A methionine on one of the target's helices offers a flexible, greasy side chain to a binder, with more hydrophobic residues beside it and polar ones around the edges. The target is a TtsA-like glycoside hydrolase family 108 domain-containing protein from a Bacteroidota bacterium, and its partner is a helical minibinder of 74 residues. All structures here are computed, so every effect on binding is a prediction rather than a measurement.

Target sequence: MKEILKTIELEGGYVNNPNDPGGETKFGISKRWNPTVDVKNLTKEQAIEIYRVKYWNPLKLDTYTCIQFRWKLFDIAVNLGADDAVAFLKKIKNKDTVKGVKELMKLQVTKHVRVCQKDAKQIIFLMGKMNRALEDGEDLVQPKT

Starting binder: DPPDLSPEEWEASRARFEAKAARHGFDPLPVPSDDPAEQEREVRRIARGDPDRIIRGMVALFRLGVLRRLARRR

Predicted starting complex, target first:
Amino acid sequence: MKEILKTIELEGGYVNNPNDPGGETKFGISKRWNPTVDVKNLTKEQAIEIYRVKYWNPLKLDTYTCIQFRWKLFDIAVNLGADDAVAFLKKIKNKDTVKGVKELMKLQVTKHVRVCQKDAKQIIFLMGKMNRALEDGEDLVQPKT
Amino acid sequence: DPPDLSPEEWEASRARFEAKAARHGFDPLPVPSDDPAEQEREVRRIARGDPDRIIRGMVALFRLGVLRRLARRR
């Protein structure tokens, strides 16, 4: 599914940093949080199904018609956690629309900045997190060549 | 504790952020000072603002390299 695949690309490929307590990670899926998964040999199709079951289906994202909106909410759930995605959904005025994507974008930016206010060491990651926060999913409806 | 990004990767990331911000109409805030210490204090003021101010302020601060300097500091 294109929406989940976009987030997989943002999460990146296989890493195994011995200093990372999460352990092996591929497509944003870590051994620590998915102990029964063969992370090293994980295929994209398997990763899509994990994300569908864990994030997409519980948020009932198939009930939305705006591709950019439902992708953005999904990506926030993966990036910040499902609880933050639900909280953001409750705060925004415009649901299932591109206007709502901009509202979600602003909330995501604010959250990342607040993390840096509480822990200044996180500033080193802020540029990348801000870049992800401003992804709006337009490429899912108007693919670039 | 600086990021693993090379100077080229940092600049590419900054340019992408600025382009996305511009596409959504987030024009940079003016930064009134050339003083690095005042620029760093401005980061804290921007961080307490509303989301529009945060995005527009970060465009300006990234252009001036303020966050790159803060990221490199021990």
């Amino acid at each position: 599914m294109k929406e989940i695949l976009k987030t997989i690309e943002l999460e990146g490929g296989y890493v195994n940093n011995p200093n990372d307590p999460g352990g092996e990670t591929k497509f944003g899926i870590s051994k620590r949080w998915n102990p029964t998964v063969d992370v090293k040999n994980l295929t994209k199709e398997q990763a899509i199904e994990i994300y569908r079951v864990k994030y997409w289906n519980p948020l009932k994202l198939d009930t939305y018609t705006c591709i950019q909106f439902r992708w953005k909410l999904f990506d926030i759930a993966v990036n910040l956690g499902a609880d933050d995605a639900v909280a953001f959904l409750k705060k925004i005025k415009n649901k299932d629309t591109v206007k709502g994507v901009k509202e979600l974008m602003k909330l995501q930016v604010t959250k990342h900045v607040r993390v840096c206010q509480k822990d200044a060491k996180q500033i080193i990651f802020l540029m990348g997190k801000m870049n992800r926060a401003l992804e709006d999913g337009e490429d899912l409806v108007q693919p670039k060549t | 504790d600086p990021p693993d990004l090379s100077p080229e990767e940092w600049e590419a990331s900054r340019a992408r952020f600025e382009a996305k911000a511009a596409r959504h109409g987030f024009d940079p805030l003016p930064v009134p000072s050339d003083d690095p210490a005042e620029q760093e204090r401005e980061v804290r003021r921007i961080a307490r603002g509303d989301p529009d101010r945060i995005i527009r302020g970060m465009v300006a601060l990234f252009r001036l390299g303020v966050l790159r300097r803060l990221a490199r500091r021990r």

Each step makes replacements in the incumbent, the best design so far, and is judged against it.

We begin with F17R+D52T, and the predicted call is far worse. Phe17, on the binder's first helix, lies against the target's Met130, Asn131 and Leu134, while the binder's Asp52 forms a salt bridge with Lys106. The variant has no reliable bound arrangement. Putting a charge on that largely hydrophobic patch is a plausible cause, but the two replacements cannot be separated.

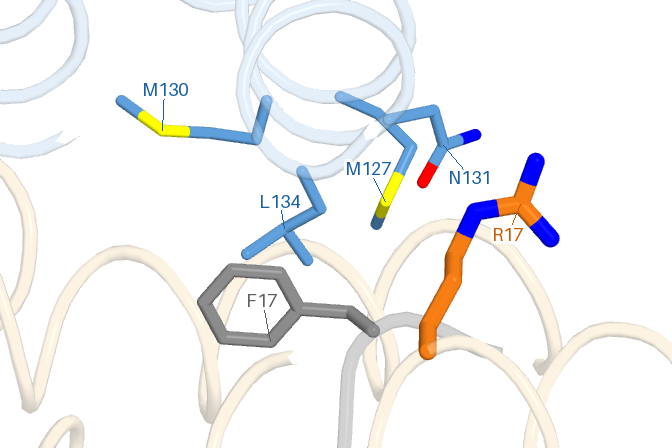
F17R beside Met127, Met130, Asn131 and Leu134, with the old side chain gray, the new one orange and target residues blue. Throughout, dashed lines are the polar contacts of just the one model drawn; the text goes by what most predictions agree on, which may be fewer bonds.

If D1A+I54Y is introduced, the predicted verdict for binding is impairment. On the binder's third helix, Tyr54 keeps isoleucine's contacts with the target's Val109 and Thr110 and adds Val113. Ala1 only brushes the target, where aspartate had no stable contact. These additions do not explain the loss, though the ring may fit awkwardly between helices.

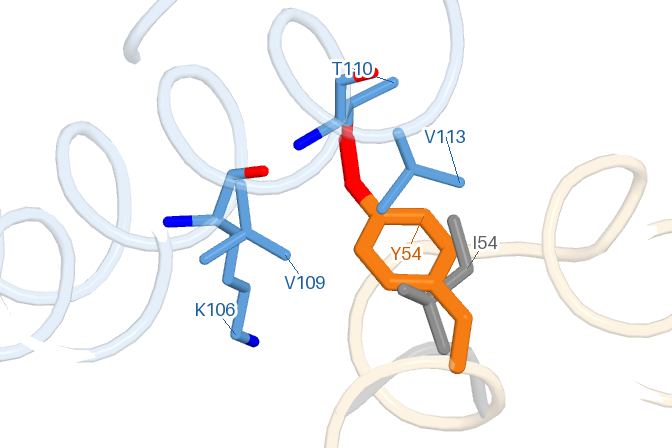
I54Y with the target's Lys106, Val109, Thr110 and Val113.

Introduced into the binder, K20S+P51G improves predicted affinity and makes a new incumbent. Ser20 still touches the target's Leu134 but gives up lysine's hydrogen bonds to Asn131 and salt bridge to Glu135. Gly51, on the third helix, trades proline's packing against Lys106 for a backbone hydrogen bond to Thr110, and the binder's Asp52 loses its salt bridge. Smaller residues may let the helices seat better, and those bridges appear dispensable.

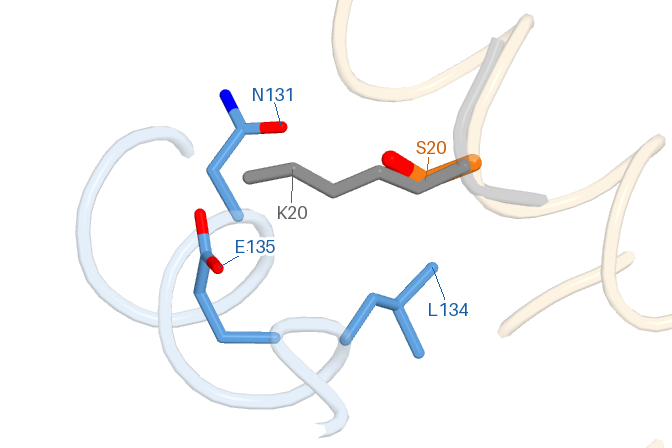
K20S with the target's Asn131, Leu134 and Glu135.

For M58Q, the computed call is worse. Glutamine, on the third helix, meets the target's Met130 just as methionine did, and the binder's Ile54 now reaches it too. The likely cost is chemical, since a polar amide gives up water to sit against a side chain that offers little in return.

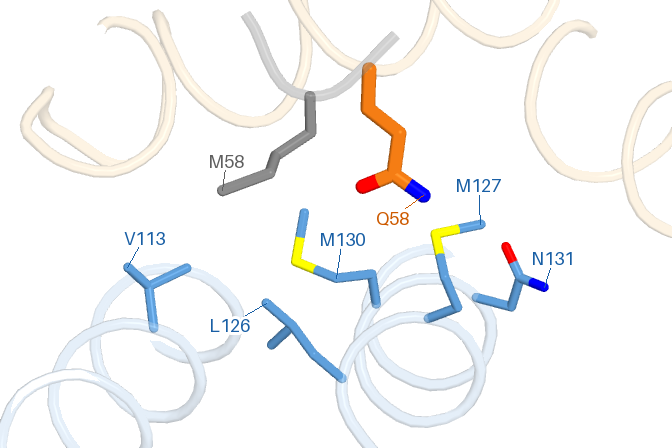
M58Q with the target's Val113, Leu126, Met127, Met130 and Asn131.

With R74W, the predicted verdict is essentially no change, so arginine stays. The binder's C-terminal residue goes from grazing the target's Ala120 and Lys121 to resting on Ala120 and Ile123. A chain end may be too mobile to profit from the extra packing.

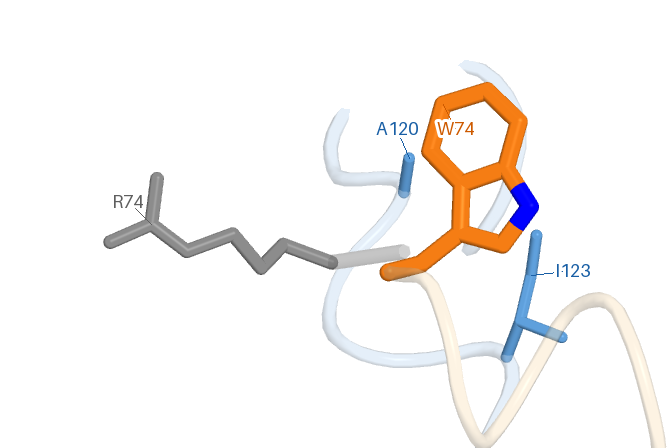
R74W with the target's Ala120 and Ile123.

R16S+I55L gives a compromised affinity in the model. On the first helix, Ser16 hardly reaches the target's Asn131, which arginine lay against. On the third, Leu55 keeps isoleucine's partners, Val109 and Leu134. The binder's Phe17 also loses its packing with Asn131, and its Arg23 a salt bridge to Asp136. Either replacement could be responsible for that loosening.

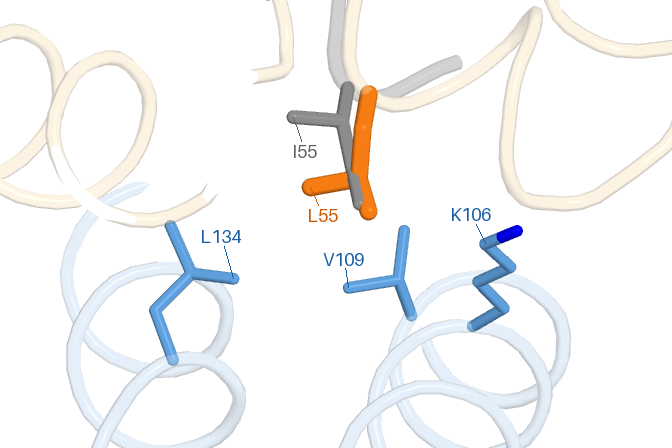
I55L with the target's Lys106, Val109 and Leu134.

For P3G+S13Q, the predicted call is better, and both carry forward. Gly3, in the binder's N-terminal loop, largely lets go of the target's Ile124. Gln13, on the first helix, retains serine's packing on Met127 and backbone hydrogen bond to Asn131, but loses the side-chain one. The contacts offer no clear reason for the gain.

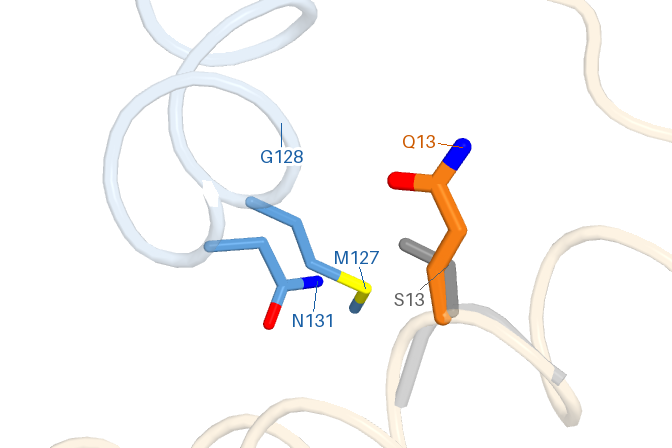
S13Q with the target's Met127, Gly128 and Asn131.

If R16L is introduced, binding is expected to stay about the same, and the incumbent stands. Leucine still lies against the target's Asn131 but cannot keep the salt bridge that Arg16 now makes with Glu135. The binder's His24 shifts its hydrogen bond from Asp136 to the Leu134 backbone. The bridge seems worth little, perhaps because water competes for it.

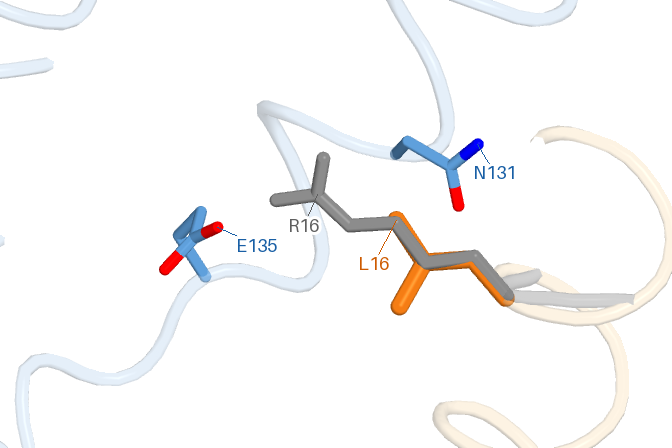
R16L with the target's Asn131 and Glu135.

G51Y+R74E leaves predicted affinity severely compromised. Tyr51 presses on the target's Lys106 and Val109 in place of glycine's hydrogen bond to Thr110, and Glu74 settles on Ile124. The binder's His24 loses its hydrogen bonds to Lys102 and Asp136, and its Arg14 leaves Met127. Such scattered changes suggest the ring wedges the binder out of position, though the glutamate may contribute.

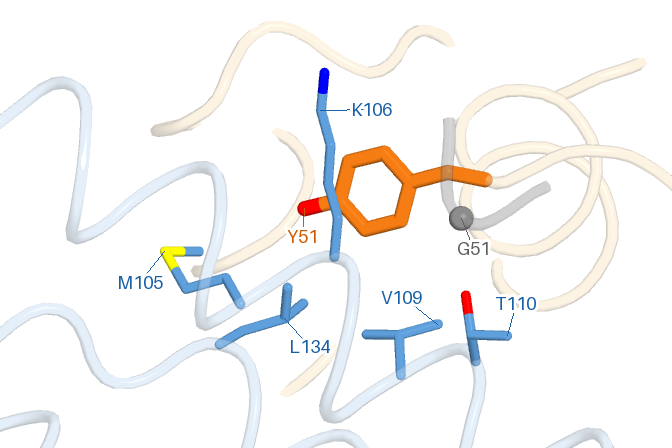
G51Y with the target's Met105, Lys106, Val109, Thr110 and Leu134.

For W10R+A47S, the computed call is no real difference, and neither is kept. Arg10, on the first helix, abandons tryptophan's contact with the target's Met127. Ser47, on the second, preserves a backbone hydrogen bond to Arg114 and adds a hydrogen bond to Gln117. Both effects may be small, or they may cancel.

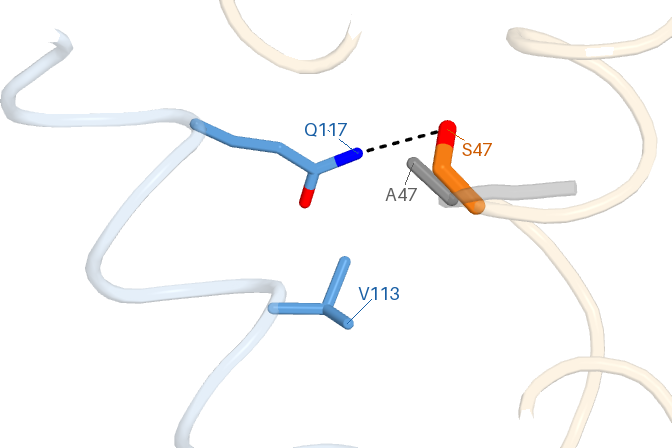
A47S with the target's Val113 and Gln117.

With F26L+R74H, the modeled verdict is impairment. Phe26, in the loop after the binder's first helix, lies against the target's Lys102 and Lys106, whose long aliphatic stems suit a flat ring. Leucine makes no lasting contact, and nearby His24 loses its hydrogen bonds to Lys102 and Asp136. His74 rests on Ala120 and the Asp52 salt bridge returns, without making up the difference. Since position 74 tolerated tryptophan, the lost ring is the likelier cause.

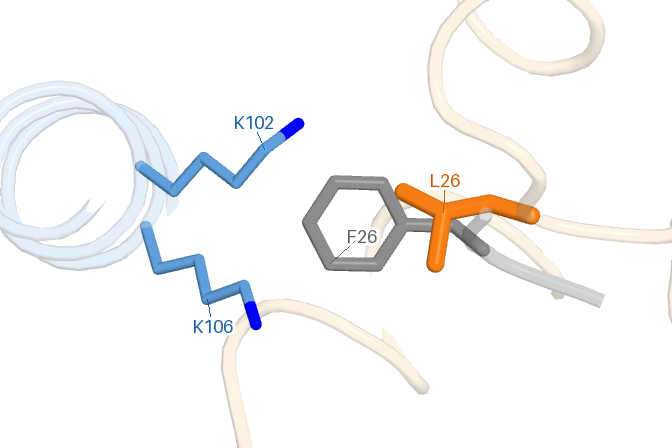
F26L with the target's Lys102 and Lys106.

Introduced together, G49E+G51W gives a far weaker predicted affinity. Glu49, in the loop before the third helix, loses glycine's backbone hydrogen bond to the target's Arg114, and the binder's Ala47 loses its own. Trp51 spreads across Lys102, Met105, Lys106 and Val109, while Gly51's bond and Ile54's packing with Thr110 disappear. Both variants with a large ring at 51 fare badly, which suggests crowding, although neither isolates it.

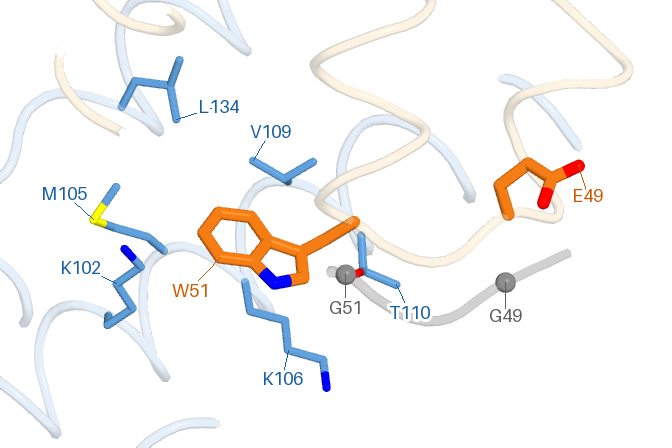
G51W and G49E with the target's Lys102, Met105, Lys106, Val109, Thr110 and Leu134.

For F17L, the predicted call is better, and it becomes the incumbent. Leucine keeps the target's Met130 and Asn131, including the backbone hydrogen bond, but releases Leu134. The binder's Ala47, Ile55 and Met58 gain packing with Gln117, Lys106 and Val113, respectively, while Gly51 loses its hydrogen bond and Arg16 its contact with Asn131. A smaller side chain that is still hydrophobic seems to let the neighboring helices settle.

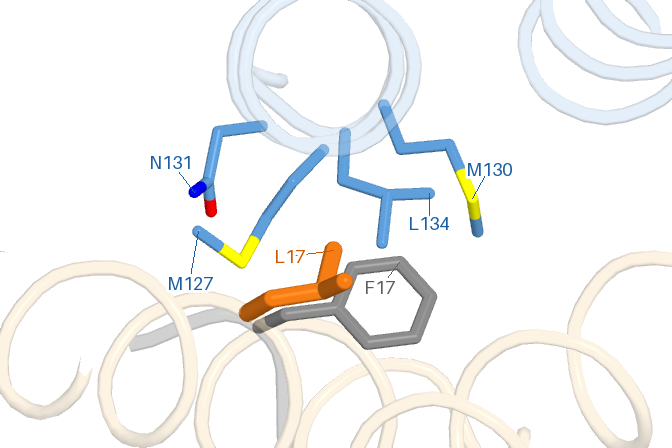
F17L with the target's Met127, Met130, Asn131 and Leu134.

If R16N is introduced, the expected verdict is little change, so Arg16 remains. Asparagine exchanges the salt bridge to the target's Glu135 for a hydrogen bond to Asn131. As with leucine, the charge appears optional.

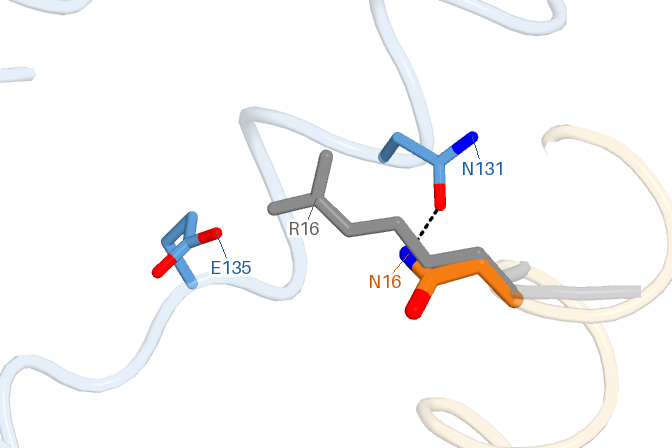
R16N with the target's Asn131 and Glu135.

F26G gives a predicted affinity that is badly compromised. The ring, which in the incumbent covers the target's Leu134 as well as Lys102 and Lys106, is gone, and no dependable complex emerges. This replacement stands alone, so it points directly to Phe26 as an anchor, though glycine may also loosen the loop.

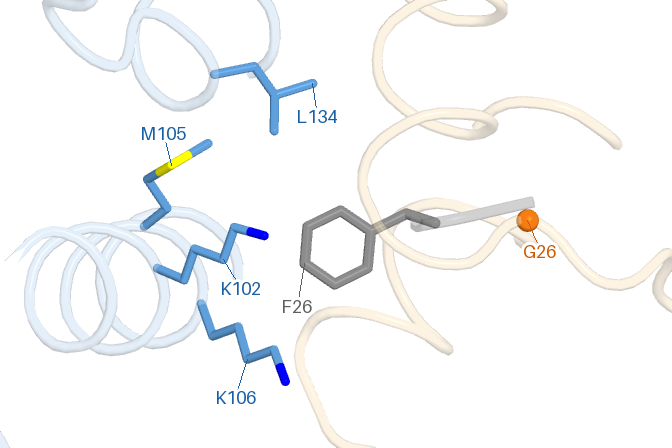
F26G with the target's Lys102, Met105, Lys106 and Leu134.

For Q13S, the computed call is about even, and Gln13 stays. Serine regains its side-chain hydrogen bond to the target's Asn131 and keeps the other contacts, while the binder's Arg16 loses its bridge to Glu135. This hints that the earlier paired gain owed more to P3G, although the background has since changed.

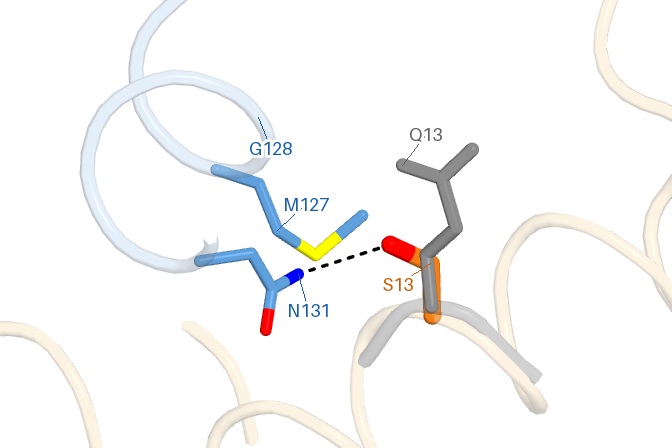
Q13S with the target's Met127, Gly128 and Asn131.

The best design overall carries P3G+S13Q+F17L+K20S+P51G. It is predicted to bind far better than the starting design, with a confidently modeled interface.

Final binder: DPGDLSPEEWEAQRARLEASAARHGFDPLPVPSDDPAEQEREVRRIARGDGDRIIRGMVALFRLGVLRRLARRR

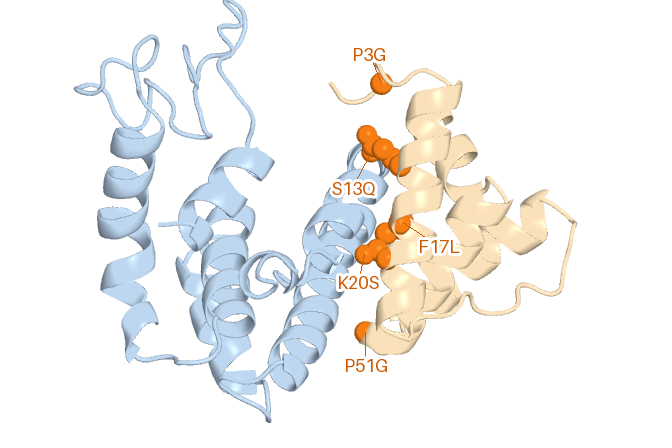
The final complex, with the target pale blue, the binder pale orange and side chains that differ from the start as orange spheres.

The predictions favor a closely fitting hydrophobic center on this target. The binder's Leu17 and Met58 cover Met130, with leucine preferred to phenylalanine at 17 and methionine to glutamine at 58. Its Phe62 lies on Leu126 and Met127, though that position is never varied. Isoleucines at 54 and 55 suit the stretch from the target's Lys106 to Val113, as far as paired replacements can show. At one end, the models want an aromatic ring at binder position 26 against Lys102 and Lys106, with His24 hydrogen bonding alongside.

They also favor small residues at binder positions 20 and 51, and glycine at 3 and 49, all on evidence from paired replacements. Positions 13, 16 and 74 are forgiving, and salt bridges at the edge add little predicted affinity. What the models discourage is charge or polarity against Met130, bulky rings at 51 or 54, and stripping the ring from 26.